The starting design was a 121-residue nanobody (VHH) modelled against N-acetylmuramoyl-L-alanine amidase from Ornithobacterium rhinotracheale, where it sat mostly on loops. All structures and outcomes described here were computed predictions, untested by experiment.

Target sequence: MKKVLNVLGIALLLLGMSFSQYDKKIVVIDAGHGGNDHGVVVDSNAEKAISLAIAKKVQNLFKDSEVEIVLLRDEDKFVPLTDRVAKIQKLNPDYVISLHMDSAKDTNRNGSTIYTSKKGKKHEASQALAQKFKNTDYFKDAQLGNANFILLRQVDCPSVIVELGFLTNEADRANLSSENGQAAIAEAIASVIKS

Starting nanobody: QVQLQESGGGLVQAGGSLRLSCAASRSLDDFDQMNWYRQPPGMQRELVATILLGDITNYADSVKGRFTISRDRARNTVYLQMNSLKPEDTGVYYCNAWKKNPEDYASRSYWGQGTQVTVSS

Co-folded model of the target and the binder:
Amino acid sequence: MKKVLNVLGIALLLLGMSFSQYDKKIVVIDAGHGGNDHGVVVDSNAEKAISLAIAKKVQNLFKDSEVEIVLLRDEDKFVPLTDRVAKIQKLNPDYVISLHMDSAKDTNRNGSTIYTSKKGKKHEASQALAQKFKNTDYFKDAQLGNANFILLRQVDCPSVIVELGFLTNEADRANLSSENGQAAIAEAIASVIKS
Amino acid sequence: QVQLQESGGGLVQAGGSLRLSCAASRSLDDFDQMNWYRQPPGMQRELVATILLGDITNYADSVKGRFTISRDRARNTVYLQMNSLKPEDTGVYYCNAWKKNPEDYASRSYWGQGTQVTVSS
């Protein structure tokens, strides 16, 4: 009786110790631009400010979770693209989501695009990540694109650049600049991270 | 190489007007947007006005209705017409050309050396 209970108690302790050693998932959110790099600006709506607002909303949704959200910037400052890549490489996260907004001469252009790179070291995993966005209600109509942007080519982890919409489009701009629109985007990104 | 040269700054009385010019060394259509920034004394540089390729213009709230950004493509020149000037408009005004490079997605930003605007009360 005592010997069996002690063995069972030790086995349960070892199982509990295994669970407590589980590594935390790390996701990088890259708020594009910053500081003197405003990005696209329409009607006092700057890409740098909207991307940061959404990034902070995503981080706040995970503040008490097993997922660590790391922002490449958490304030209005300029971070060179090479420094963004260097920080990502040092951190070695599970993946990176970079947030941007688009512009076009034709103000009727609208909608989201999710970019991966065929030259990226984790191209297949990056494509799988992009597909998780398409599985959300918010991004179901997003275009999937291939582009060889520096961030996508040079990081060793799965990575996407999300063009959230066109600031030159009135409907997209109204959504991107509103509290409710930014919250909906952050919730959609959070659902990707949870899946 | 991209070179931007501002001109037209100076000393002006409150309520007066100035027109700033920014001459570019290449076509203005090579950029996604042209910007005017200003740096007030002891403060950070702030965006004042923007003109995009589609002729959409944007203004900081502090200058709306008083400032007008425009461009002359034939002369590769961007203007900032500043009317009803206030002492708080004092600062160094910078022309900026901005482009998102479609091949590497890097922002390319080009700056002039600035022109001083001083508005006396």

Residues are numbered sequentially along each chain, not by an antibody scheme. In CDR3, W98 lay against target G39 and V40, W98 and S107 hydrogen-bonded to target D37, K100 formed a salt bridge with target E47, and Y105 nestled among target H100, F149, I161 and E163. In CDR2, N58 ran alongside target V41 to D43, and I56 met target T168. Q33 of CDR1 bonded to the target's G39 backbone, while framework Y37 and L47 rested on target H38.

The first variant was T57N+Y105L. T57 had grazed target D43, and Y105 had hydrogen-bonded to target E163 within its pocket. Were the binder to take on both swaps, the predicted result would be a large loss of binding. No reliable pose emerged. Leucine cannot bond to the E163 carboxylate, a possible cause, although neither swap was isolated.

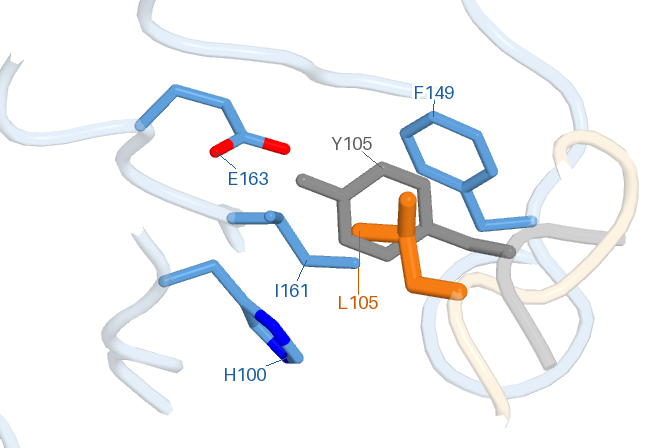
Y105L with target H100, F149, I161 and E163 (old side chain gray, new one orange, target residues blue). In every panel, a dashed line is a polar contact in that particular model; the text follows the consensus of the predictions, so the two can differ.

T50D replaced a CDR2 threonine that lightly touched target V41. Its computed consequence was much worse binding. The nanobody could not be placed with confidence, perhaps because a carboxylate is costly to bury beside a valine.

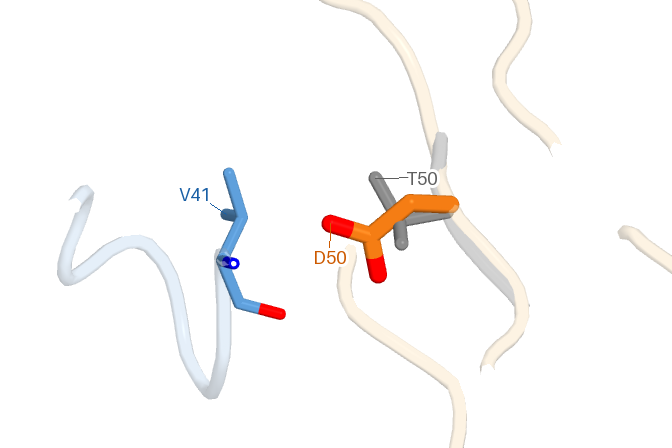
T50D, laid onto the earlier design's pose, with target V41.

N58R+Y105F changed the asparagine bonded to the backbone of target V41 and D43, and the tyrosine bonded to target E163. As for this pair, the binder ended up with far weaker predicted binding. Its pose was uncertain; arginine's bulk, the missing tyrosine hydroxyl or both may have been responsible.

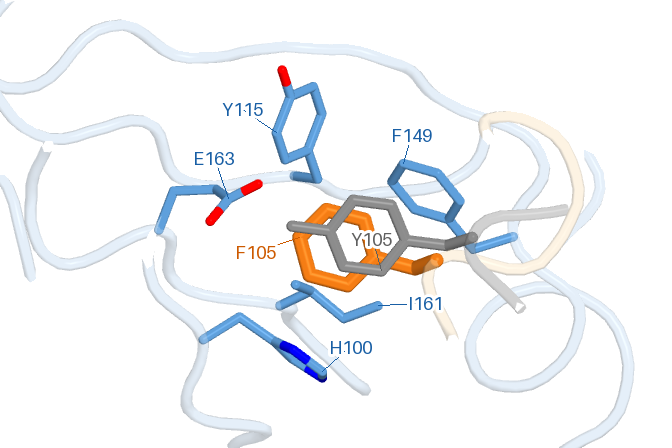
Y105F with target H100, Y115, F149, I161 and E163.

N58Y alone replaced that asparagine, which also leaned on target V42. If tested, it should come out behind the starting design. The model settled on no clear pose, and an aromatic ring was plausibly too large so near the target's backbone.

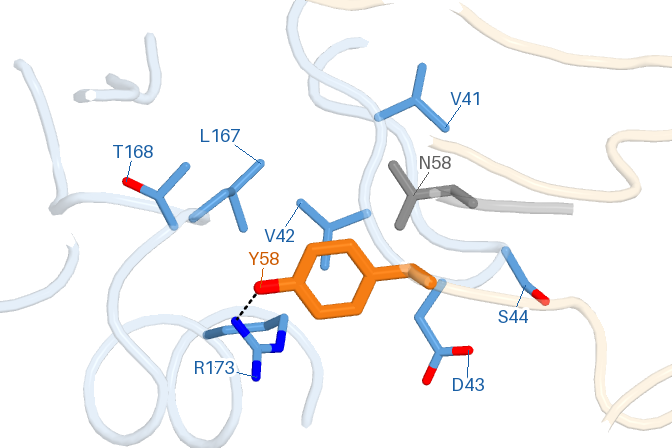
N58Y with target V41 to S44, L167, T168 and R173.

E103D shortened a CDR3 glutamate that brushed target N148 and F149. Were the binder to adopt it, binding would be expected to stay about the same. The aspartate made no lasting contact, suggesting a peripheral position, and the swap was not kept.

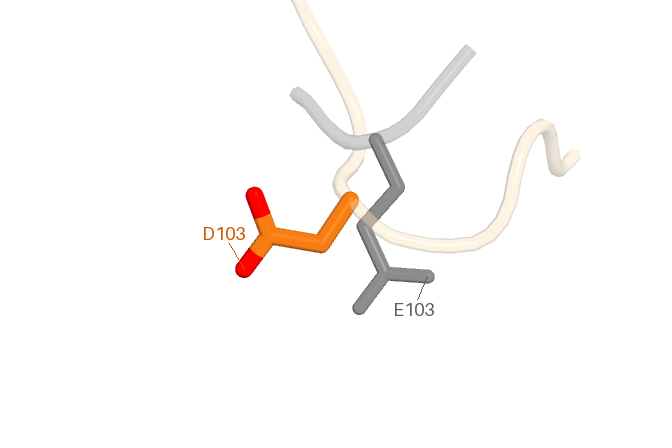
E103D, with no target residue near enough to draw.

G54S added a side chain to a CDR2 glycine that just reached target K105. The modelled consequence was improved binding. Serine packed against K105, probably filling a small gap, and this variant became the best design so far.

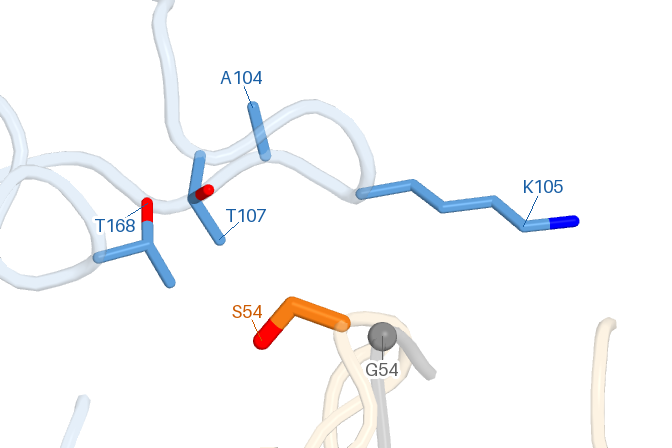
G54S with target A104, K105, T107 and T168.

On that background, N58S shortened the asparagine, which now lay against target V42 and D43 and bonded to the D43 backbone. With this swap, the binder ended up binding better in the prediction. Serine made the same contacts, so these did not explain the gain, though a smaller residue may have fitted more easily. N58S was carried forward with G54S.

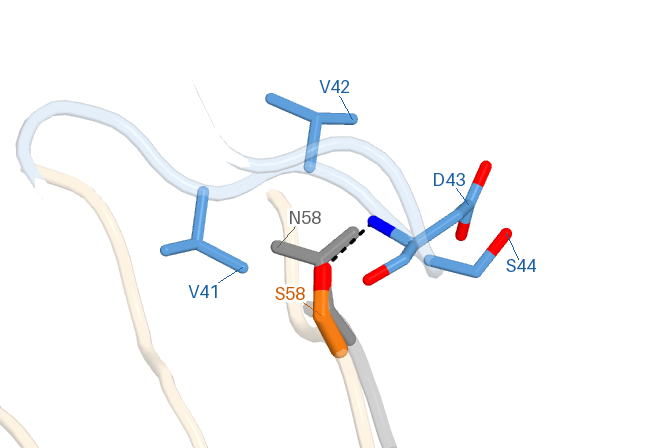
N58S with target V41, V42, D43 and S44.

T57Y+W98T altered the threonine skimming target D43 and the tryptophan that covered target H33, G39 and V40 and bonded to D37. If tested, the pair should fall far behind the best design so far. Y57 still only skimmed D43, and T98 held no stable contact. The K100 salt bridge to target E47 also disappeared, as did the S107 bonds to target H33 and D37. The tryptophan may have braced CDR3, though its swap was not examined alone.

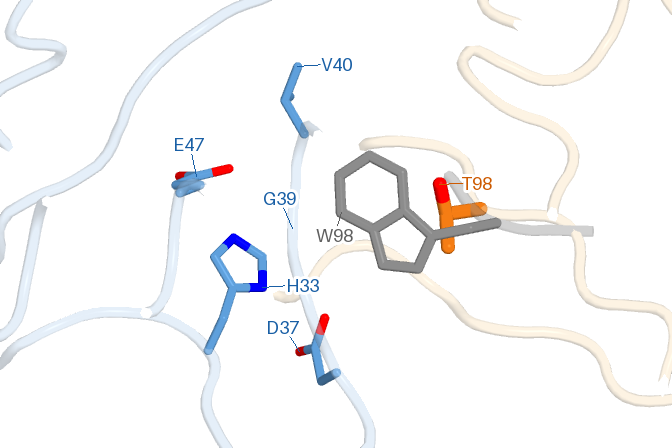
W98T with target H33, D37, G39, V40 and E47.

S58L replaced the serine bonded to the target's D43 backbone. Were the binder to take on leucine here, a large loss of binding would be expected. No dependable pose was found, consistent with a side chain both too bulky and unable to hydrogen-bond.

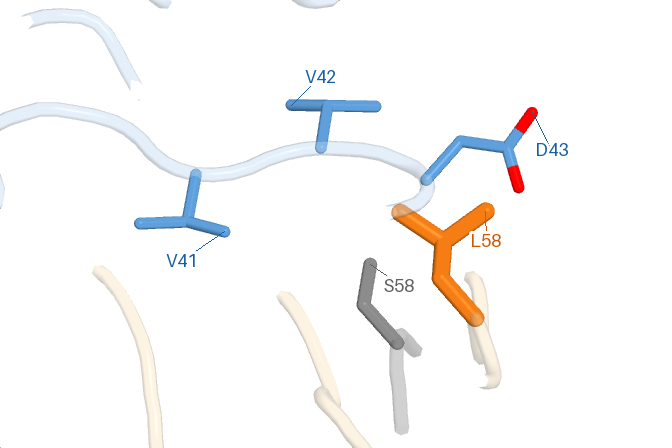
S58L with target V41, V42 and D43.

S58V put a small branched residue in place of the same serine, beside target V42 and D43. The predicted consequence was sharply worse binding. Valine packed against target V41, V42 and D43 but lacked the backbone hydrogen bond, for which nonpolar contact apparently could not compensate.

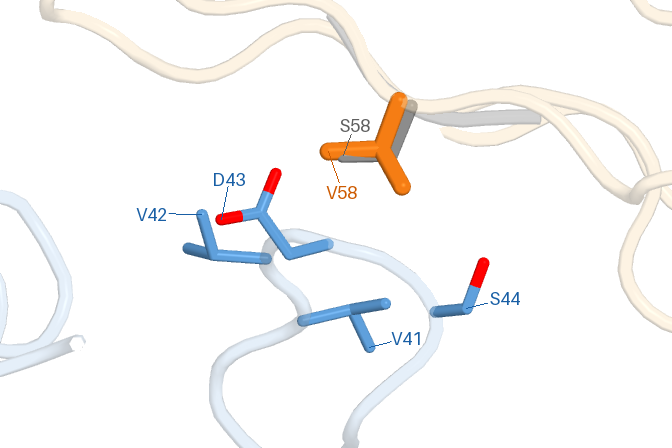
S58V with target V41, V42, D43 and S44.

T50A+Y105K changed the threonine near target V41 and the tyrosine lodged among target H100, F149, I161 and E163. As for these swaps, predicted binding ended up about where it had been, and neither was kept. A50 had no persistent contact, while K105 lay on target F149 and formed a salt bridge with E163. That charge pair may have offset the lost ring packing.

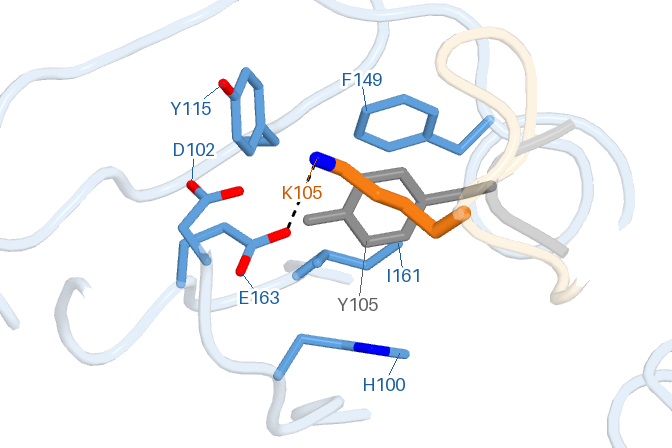
Y105K with target H100, D102, Y115, F149, I161 and E163.

S54R replaced the serine resting on target K105. If tested, it should trail the best design so far by a wide margin. Arginine packed against K105 and bonded to its backbone, and binder Y59 gained a backbone bond to target S44, but I56 left target T168. The long, positive side chain may have displaced CDR2 or been unfavorable beside a lysine.

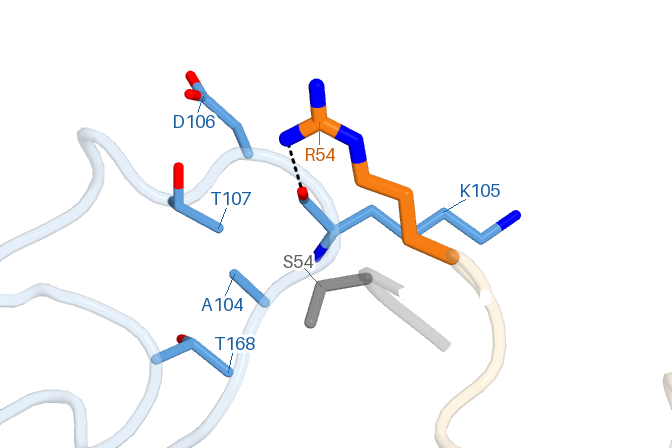
S54R with target A104 to T107 and T168.

S58T+D104F changed the serine bonded to target D43 and a CDR3 aspartate lying against target I150. Were the binder to adopt both, the computed result would be weaker binding. T58 kept the backbone bond but packed against target V41 in place of V42, while F104 only grazed target L81, F149 and I150. Binder A106 gained contact with L81, and S107 lost its bond to target H33. Either swap could have disturbed the fit.

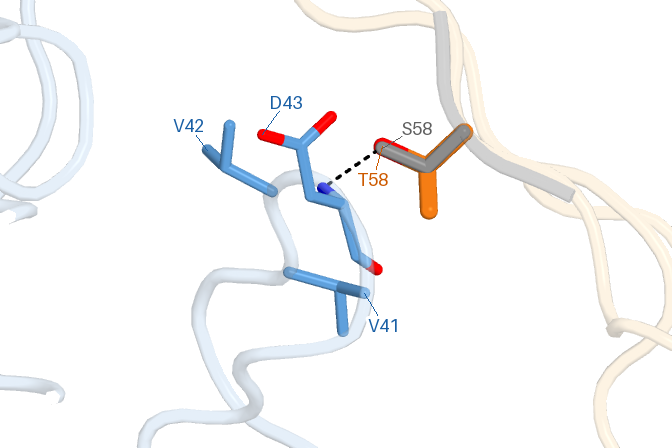
S58T with target V41, V42 and D43.

L52Y enlarged a CDR2 leucine in light contact with target V40, V41, V42 and T168. The modelled consequence was a steep drop in binding. No convincing pose remained, suggesting that the space around the leucine could not hold a tyrosine.

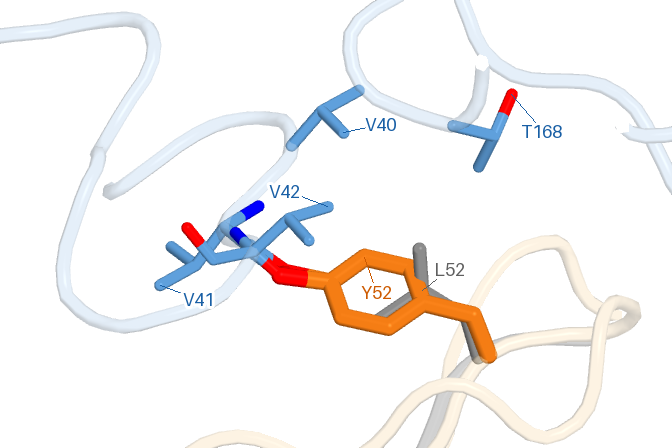
L52Y with target V40, V41, V42 and T168.

P102R+S109H changed two CDR3 residues, a proline that brushed target F149 and a serine with no regular partner. With this pair, the binder ended up with better predicted binding, and both swaps were kept. R102 still only brushed F149, whereas H109 packed against and hydrogen-bonded to target D37, which lost its bond to W98. The new contacts pointed to histidine as the cause, but no variant separated the swaps.

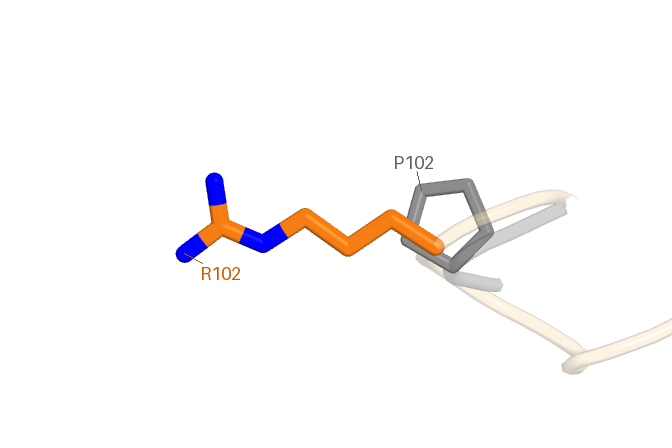
P102R, with no target residue near enough to draw.

L52Y+W98N replaced the leucine bordering target V40 to V42, S103 and T168, and the tryptophan covering target H33, G39 and V40. If tested, this variant should come out far behind the best design so far. Its pose was unresolved. L52Y had already been damaging alone, so the share due to W98N was unknown.

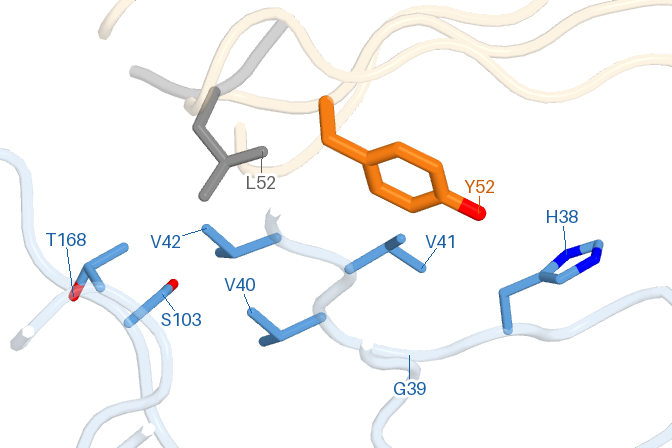
L52Y with target H38 to V42, S103 and T168.

The best design overall carried G54S+N58S+P102R+S109H. It had a confidently modelled interface and was predicted to bind far better than the start.

Final nanobody: QVQLQESGGGLVQAGGSLRLSCAASRSLDDFDQMNWYRQPPGMQRELVATILLSDITSYADSVKGRFTISRDRARNTVYLQMNSLKPEDTGVYYCNAWKKNREDYASRHYWGQGTQVTVSS

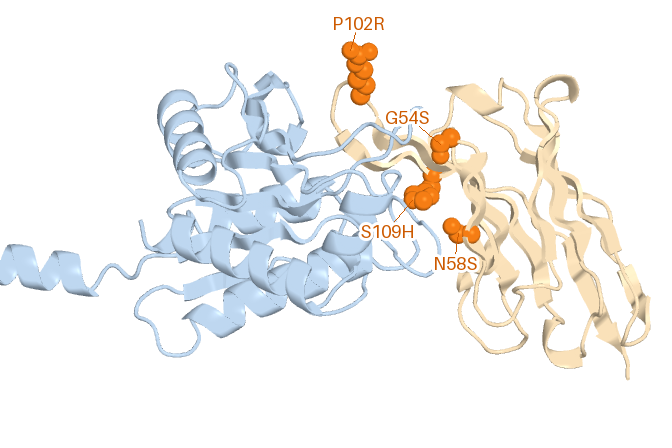
The final complex, with the target pale blue, the binder pale orange and side chains that differ from the start as orange spheres.

Against this target, the predictions favored a CDR3 that combined aromatic packing with partners for acidic residues: W98 over target H33, G39 and V40, K100 paired with target E47 and E163, and S107 and H109 (introduced with R102) bonded to target D37. Position 105 appeared to need a group able to bond to E163, either tyrosine or, alongside T50A, lysine. Q33, Y37 and L47, never varied, held the target loop around H38. In CDR2, the predictions favored small polar residues, with serine at 54 against target K105 and serine at 58 bonded to the target's D43 backbone. They disfavored bulky or nonpolar residues at 58, aspartate at 50, tyrosine at 52 and arginine at 54, as well as the paired swaps that removed W98 or left position 105 nonpolar.